Fitting a helical minibinder to a sugar diacid recognition domain

The problem at this site is how to cover a long, largely helical surface on which hydrophobic side chains alternate with charged and polar ones. A partner has to bury the former without stranding the latter away from water. The target was a sugar diacid recognition domain-containing protein from an unclassified Paenibacillus, and the binder was an 81-residue minibinder of two helices joined by a loop.

Target sequence: MIGISGSPEEVRPFCNIVRTTVSLLLIEQRNTLENLANEANRKKAMLEMRLAHQGAYSQKLRKEAAA

Starting binder: MDESDRRLRRRISRFARQIDSQLDLLDSAERVLRDAARSSGAGEVARVILSLLRSIKRVLRRWRGEANRIRRLVDDFLDDD

Structure prediction before any mutation:
Amino acid sequence: MIGISGSPEEVRPFCNIVRTTVSLLLIEQRNTLENLANEANRKKAMLEMRLAHQGAYSQKLRKEAAA
Amino acid sequence: MDESDRRLRRRISRFARQIDSQLDLLDSAERVLRDAARSSGAGEVARVILSLLRSIKRVLRRWRGEANRIRRLVDDFLDDD
């Protein structure tokens, strides 16, 4: 029990403080998650471009060897 | 695997563990508030706060799931290296 005994004038400010504090913390965590997701997607896209380039070069070498 | 990719994986794992710790704390707070809600005096206040905590837990579980998905994404493309 946190000592709130049912007075609406004590309860409302307490609930508002809790709501505001929680909202700020959740925003920070969402931003952290979004940054991690963006970084992971960027690294994946860069790897895919590199592999596609390597694949095209390897195919070129095989065609030249077959000639 | 380069160090930048391992650091990213560790940051994602740390984020997910922080969520787990928060969920454990919210579980403990919910148990206290459920007991208070059955007691006379503060039941209405306890029920309002319980509803807020449950909403927070739903958001945290979703973010934990997204973090785990992103970690698997990193693991998958690193295995393709």
């Amino acid at each position: 029990m946190i000592g709130i005994s049912g007075s609406p004038e004590e309860v409302r400010p307490f609930c508002n403080i809790v709501r505001t504090t929680v909202s700020l913390l959740l925003i920070e965590q969402r931003n952290t998650l979004e940054n991690l997701a963006n970084e992971a997607n960027r690294k994946k896209a860069m790897l895919e471009m590199r592999l596609a380039h390597q694949g095209a070069y390897s195919q070129k070498l095989r065609k030249e060897a077959a000639a | 695997m380069d160090e930048s990719d391992r650091r990213l994986r560790r940051r994602i794992s740390r984020f997910a563990r922080q969520i787990d710790s928060q969920l454990d704390l919210l579980d403990s707070a919910e148990r206290v508030l459920r007991d208070a809600a059955r007691s006379s005096g503060a039941g209405e206040v306890a029920r309002v706060i319980l509803s807020l905590l449950r909403s927070i837990k739903r958001v945290l579980r979703r973010w934990r799931g997204e973090a785990n998905r992103i970690r698997r994404l990193v693991d998958d493309f690193l295995d393709d290296d």

All structures here were computed, and every effect came from comparing predicted interfaces, with nothing measured. Each trial mutated the parent sequence, meaning the best binder up to that point.

Trial 1 combined R11M, G41L and F77H. In the first helix, Arg11 lay against target Leu36 and formed a salt bridge with Glu39. Gly41, in the loop, grazed target Gly6, and Phe77, in the second helix, rested on target Lys43, Lys44 and Leu47. Predicted affinity fell sharply, and the mutations were dropped. No reliable pose emerged, but losing the salt bridge and making position 77 more polar could both have hurt.

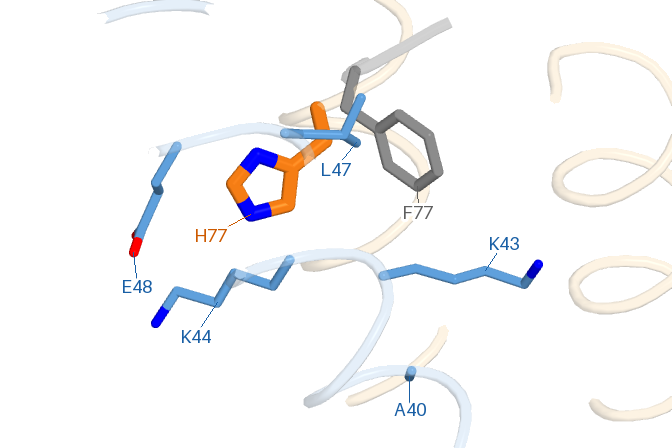
F77H beside target Lys43, Lys44 and Leu47, with the old side chain gray, the new one orange and target residues blue. Here and below, any dashes link polar atoms that lie close in one sampled model; a bond that most other predictions lack is treated as absent in the text.

Trial 2 made L52I, I70V and F77L in the second helix, where Leu52 brushed target Val18, Ile70 touched target Ala37 and Phe77 covered the Lys43, Lys44 and Leu47 patch. The modelled interface became neither stronger nor weaker, so the parent sequence stayed. Ile52 made no lasting contact, while Val70 and Leu77 kept their predecessors' partners and binder Asp80 reached target Leu47. The patch apparently did not require an aromatic ring.

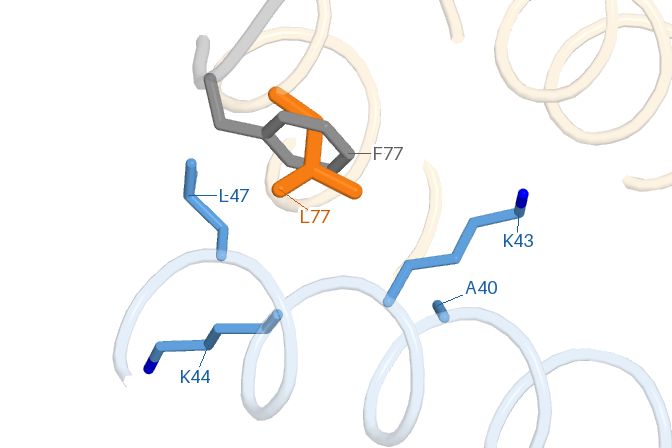
F77L against target Lys43, Lys44 and Leu47, with the old binder laid onto the new pose.

Trial 3 paired L8Q with I70V. Leu8, in the first helix, sat among target Glu39, Ala40 and Lys43, and Ile70 met target Ala37. The pair seemed to hurt predicted binding badly and was discarded. The binder had no dependable placement. Since Val70 had just been tolerated, I suspect Gln8, a polar amide where leucine had covered alanine and the carbon stems of charged residues.

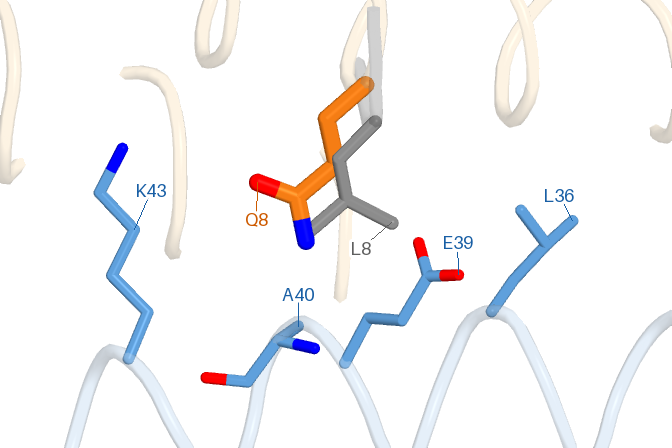
L8Q among target Leu36, Glu39, Ala40 and Lys43.

Trial 4 tried L8E, at that same site, with W63Y. Trp63, in the second helix, spread over target Leu26, Gln29, Arg30 and Leu33. Computed affinity went far down, and neither mutation was kept. Without a credible pose the cause is uncertain, but glutamate would bring negative charge near target Glu39, and tyrosine offers less surface than tryptophan.

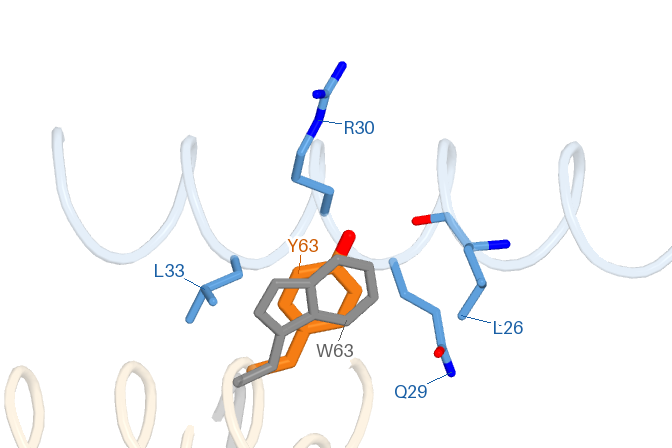
W63Y near target Leu26, Gln29, Arg30 and Leu33, with the variant laid onto the earlier pose.

Trial 5 introduced D5E, F15W and I70K. Asp5 paired with target Lys43, Phe15 lay across target Gln29, Thr32, Leu33 and Leu36, and Ile70 touched target Ala37. The interface was predicted to become much weaker, and the set was rejected. No convincing complex formed. The larger ring may have crowded its site, or lysine may have been a poor neighbour for alanine.

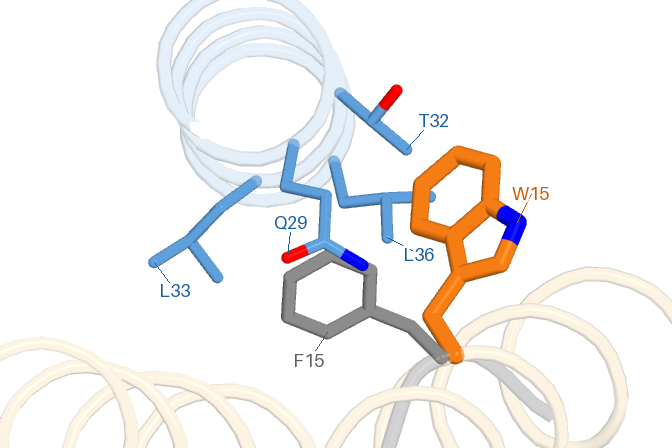
F15W near target Gln29, Thr32, Leu33 and Leu36, with the variant laid onto the earlier pose.

Trial 6 joined R11W to L60R. Arg11 bridged to target Glu39 over Leu36, and Leu60, in the second helix, skimmed target Leu26 and Gln29. These looked very harmful to modelled binding and were left behind. The pose was unresolved, though tryptophan cannot replace an ion pair, and Arg60 would put charge beside a hydrophobic surface.

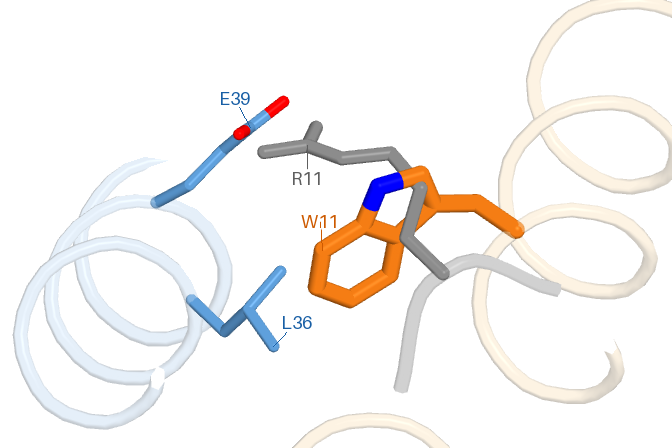
R11W beside target Leu36 and Glu39, with the variant laid onto the earlier pose.

Trial 7 comprised R11Y, A42L and E66K. Arg11 again held target Leu36 and Glu39, loop residue Ala42 had no regular partner, and Glu66 leaned on target Leu33. Predicted affinity dropped steeply, leaving the parent sequence unchanged. There was no trustworthy pose. Each replacement of Arg11 had removed its charge, which suggests that the salt bridge mattered, although none was tested alone.

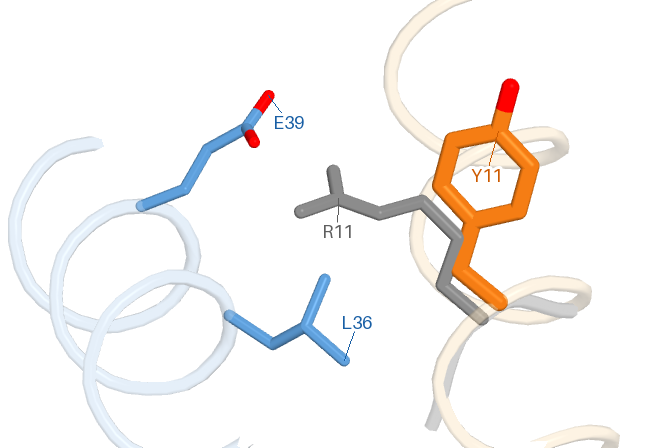
R11Y beside target Leu36 and Glu39.

Trial 8 brought together I56T, I70V and F77L. Ile56, midway along the second helix, contacted target Val22 and Leu26, while Ile70 met target Ala37 and Phe77 the Lys43, Lys44 and Leu47 patch. The computed interface became much stronger, and this became the parent sequence. All three positions kept their partners. Binder Leu52 gained target Val22 and binder Val59 gained target Leu26, although binder Gln22 lost its hydrogen bond to target Gln29. The comparison with trial 2 points toward Thr56, whose smaller size may have let its neighbours settle closer, but that trial also carried L52I.

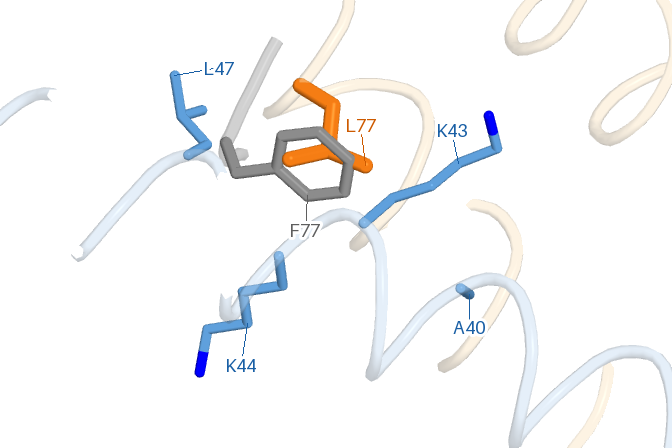
F77L against target Lys43, Lys44 and Leu47.

Trial 9 tested L8E, Q22L and L77W. Leu8 lay among target Glu39, Ala40 and Lys43, Gln22 touched target Leu25, and Leu77 occupied the patch by target Leu47. The combination seemed to damage predicted binding severely and was dropped. No firm pose was found. A polar residue at position 8 was again a plausible cause, and tryptophan may have been too large at 77.

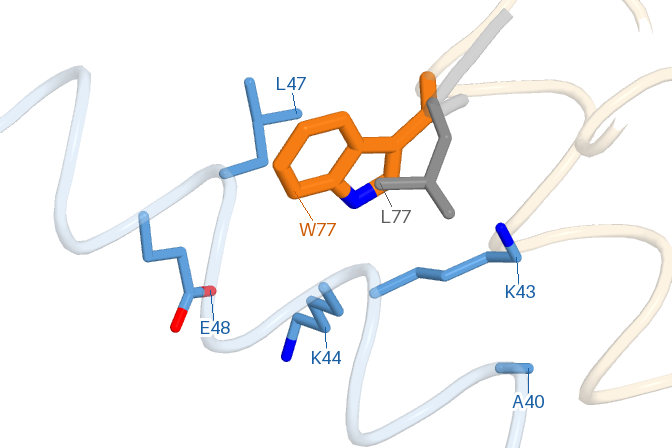
L77W near target Lys43, Lys44 and Leu47, with the variant laid onto the earlier pose.

Trial 10 made T56Y and L73Y in the second helix. Thr56 faced target Val22 and Leu26, and Leu73 faced target Ala40 and Lys44. Modelled affinity fell a long way, and both were discarded. The complex could not be placed reliably, perhaps because bulky rings held the helices apart.

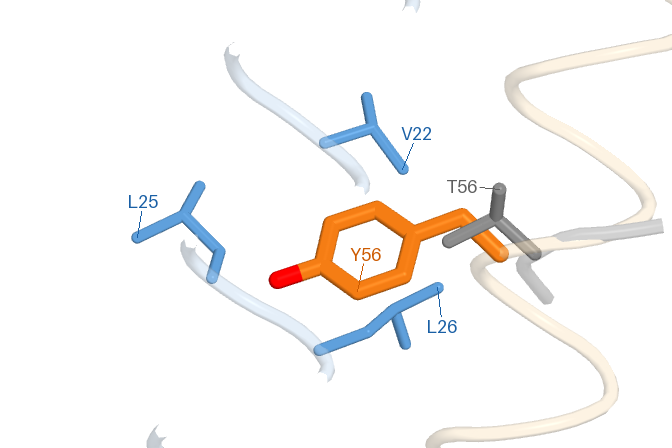
T56Y beside target Val22, Leu25 and Leu26.

Trial 11 combined W63D and L77E. Trp63 covered target Leu26, Gln29, Arg30 and Leu33, and Leu77 covered target Lys43, Lys44 and Leu47. The interface was predicted to be far weaker, so the parent sequence stood. Asp63 retained only target Leu33, Glu77 found no stable partner despite the nearby lysines, and binder Leu52 left target Val22. Lost hydrophobic cover was the likely cost.

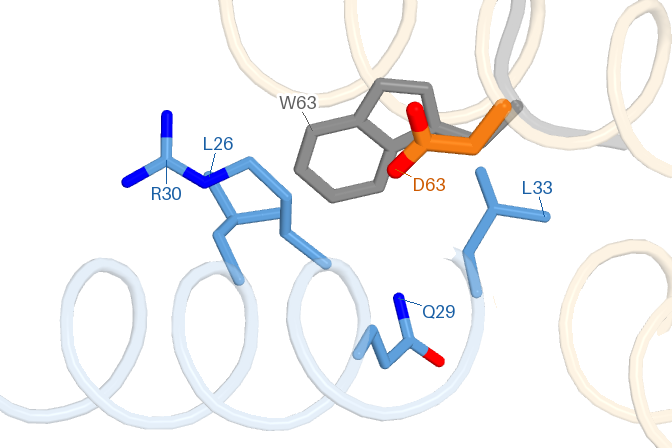
W63D near target Leu26, Gln29, Arg30 and Leu33.

Trial 12 made V45L and V48G early in the second helix. Val45 touched target Val11 and Cys15, whereas Val48 had no consistent contact. The pair seemed to help predicted binding, and both entered the parent sequence. Leu45 added target Arg12 to the existing partners, and binder Gln22 regained its hydrogen bond to target Gln29. Leucine's longer reach is a reasonable explanation, though Gly48, still out of contact, could have acted indirectly.

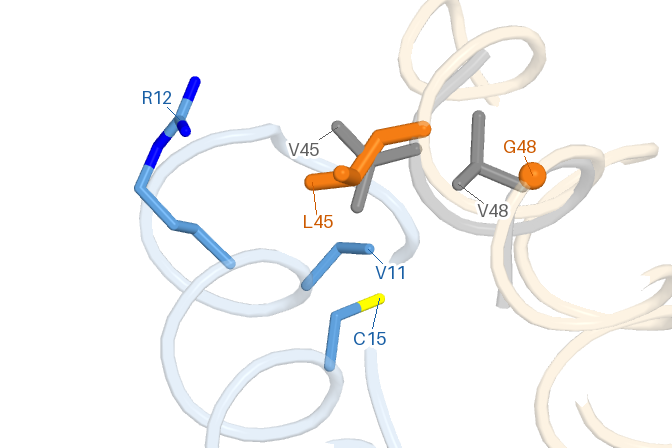
V45L and V48G near target Val11, Arg12 and Cys15, with the old binder laid onto the new pose.

Trial 13 tried I49L, L53V and V70I. Ile49 rested on target Cys15 and Val18, Leu53 on target Val18, and Val70 on target Ala37. Computed affinity went down, and the set was rejected. Leu49 added target Arg19 and Ile70 kept Ala37, but Val53 hardly reached Val18. Shortening that side chain may have loosened the fit.

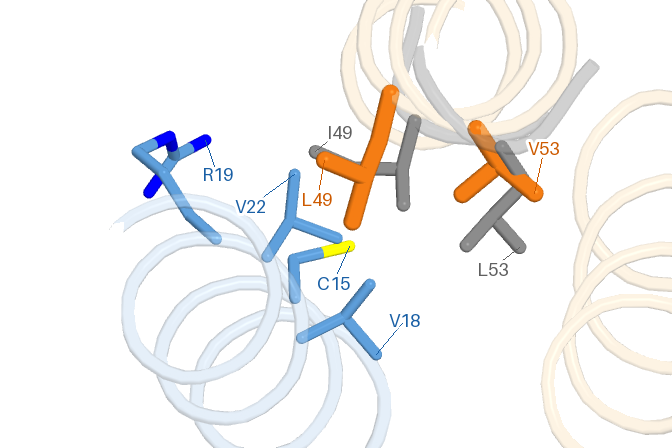
I49L and L53V beside target Cys15, Val18, Arg19 and Val22.

Trial 14 introduced L33R, S39N and A42Q in and before the loop. Binder Leu33 touched target Phe14, Ser39 grazed target Gly6, and Ala42 met target Val11. The modelled interface became weaker, and none was retained. Arg33 stayed on Phe14, Asn39 lost contact, and Gln42 hydrogen-bonded to the Gly6 backbone. That bond apparently did not offset the losses, as binder Val32, Leu53 and Gln22 gave up, respectively, target Phe14, Val18 and the hydrogen bond to Gln29.

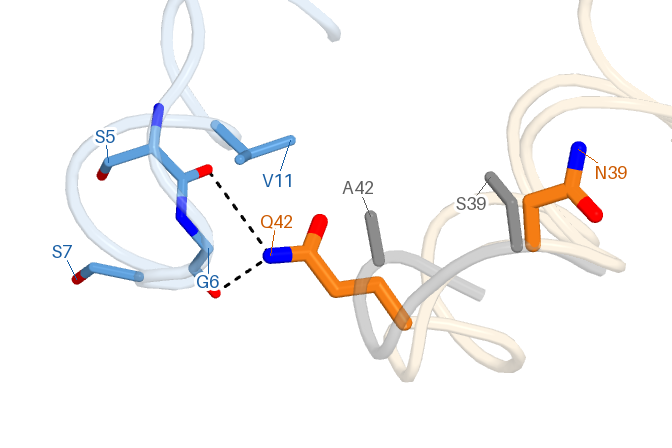
A42Q and S39N near target Gly6, Ser7 and Val11, with the old binder laid onto the new pose.

Trial 15 paired I49L with W63D. Ile49 sat on target Cys15 and Val18, and Trp63 spanned target Leu26 to Leu33. This seemed to hurt predicted binding greatly and was dropped. Leu49 kept its partners, but Asp63 held only target Leu33. Binder Ile19 and Gln22 came away from target Gln29, and binder Arg62 approached the like-charged target Arg30. Removing the ring probably unsettled this region, with nothing to compensate.

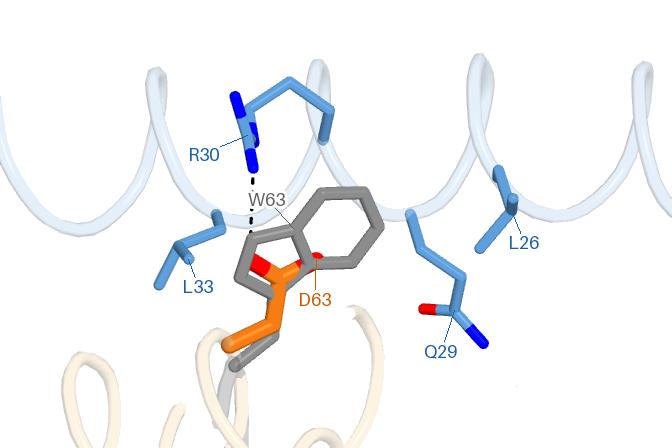
W63D beside target Leu26, Gln29, Arg30 and Leu33.

Trial 16 comprised D5I, A67V and L77R. Asp5 formed a salt bridge with target Lys43, Ala67 brushed target Leu33, and Leu77 lay on target Lys43, Lys44 and Leu47. Predicted affinity was far lower, and the parent sequence remained. Val67 engaged Leu33, but Ile5 lost contact and Arg77 kept only Lys44. Removing an acid and adding a base near two lysines was probably unfavorable.

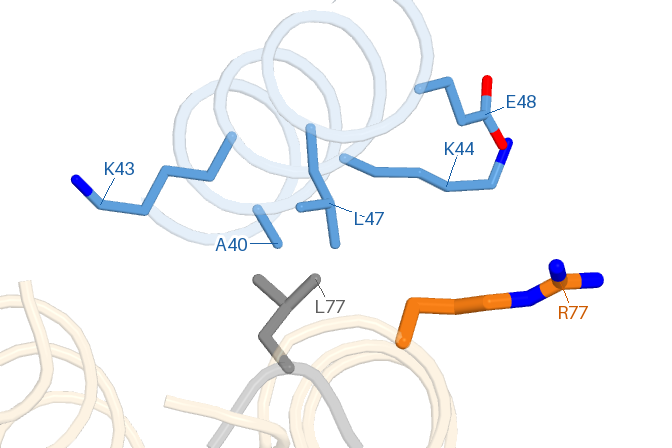
L77R near target Lys43, Lys44 and Leu47.

Trial 17 made L26A and L52I. Binder Leu26, in the first helix, only skimmed target Val22, while Leu52 contacted target Arg19 and Val22. The computed interface was neither stronger nor weaker, and the pair was not adopted. Ala26 lost contact, Ile52 merely grazed Val22, and binder Val59 left target Leu26, while binder Ala36 gained target Val11. These contacts may have contributed little individually.

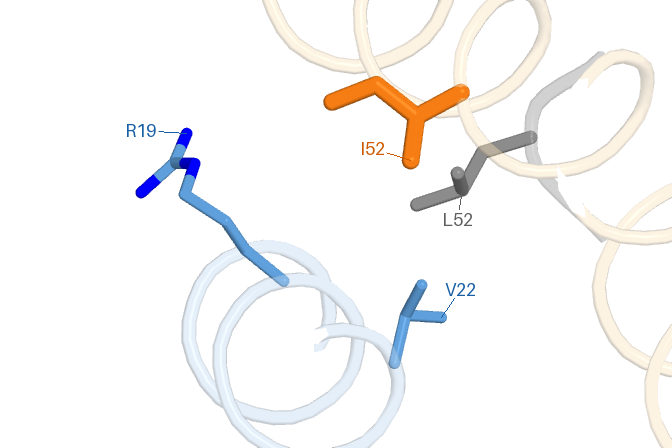
L52I beside target Arg19 and Val22.

Trial 18 tested I12V, L33F and S40G. Ile12 touched target Leu36, binder Leu33 touched target Phe14, and Ser40 in the loop had no fixed partner. The changes seemed neutral for predicted binding and were not kept. Val12 held Leu36, Gly40 remained free, and Phe33 shifted to target Ile4 and Val18. Nearby hydrophobic contacts were both gained and lost, and may have roughly cancelled.

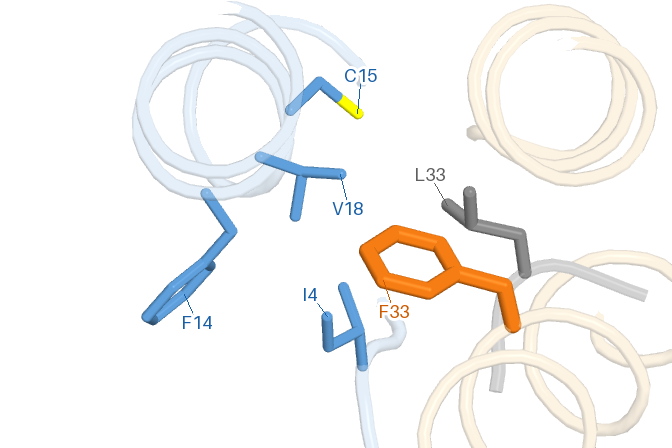
L33F among target Ile4, Phe14, Cys15 and Val18.

Trial 19 combined Q22R and W63D. Gln22 touched target Leu25 and hydrogen-bonded to Gln29, and Trp63 covered target Leu26, Gln29, Arg30 and Leu33. Modelled affinity stayed about level, so the parent sequence was retained. Arg22 kept Leu25 and the hydrogen bond while adding a salt bridge to target Glu28. Asp63 touched Leu33 and also hydrogen-bonded to Gln29. This polar network may have made up for the missing ring, unlike in trials 11 and 15.

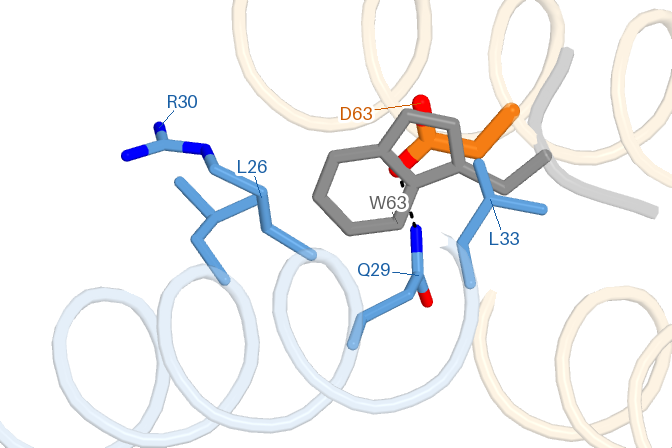
W63D among target Leu26, Gln29, Arg30 and Leu33.

The best design overall came from trial 12 and carried V45L, V48G, I56T, I70V and F77L. Its interface was modelled with confidence, and its predicted binding was far better than that of the starting binder.

Final binder: MDESDRRLRRRISRFARQIDSQLDLLDSAERVLRDAARSSGAGELARGILSLLRSTKRVLRRWRGEANRVRRLVDDLLDDD

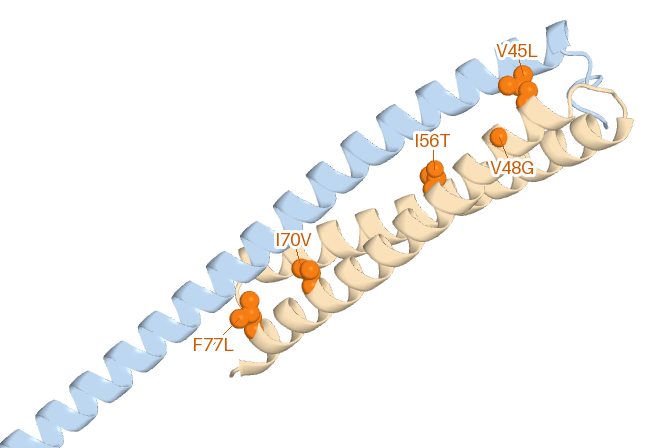
The final complex, with the target pale blue, the binder pale orange and side chains that differ from the start as orange spheres.

The predictions favor a long hydrophobic seam with matched charges at its edge, though every inference rests on mutations made in groups. In the binder's first helix, they favor Leu8 against target Ala40, Phe15 against target Leu33 and Leu36, and Asp5 and Arg11 paired with target Lys43 and Glu39. In the second, they favor aliphatic residues at 45, 49 and 53 over target Val11, Cys15 and Val18, a compact threonine at 56 against target Val22 and Leu26, valine at 70 against target Ala37, and leucines at 73 and 77 along target Lys44. Position 63 was best served by tryptophan, with aspartate tolerated only alongside Arg22.

The changes to avoid, by these predictions, are polar residues at 8 or 77, loss of the charges at 5 or 11, and bulkier rings at 15, 56, 73 or 77. Even the target's lysines appeared to prefer a nonpolar neighbour along their stems, with an acid placed at the edge to meet the charge.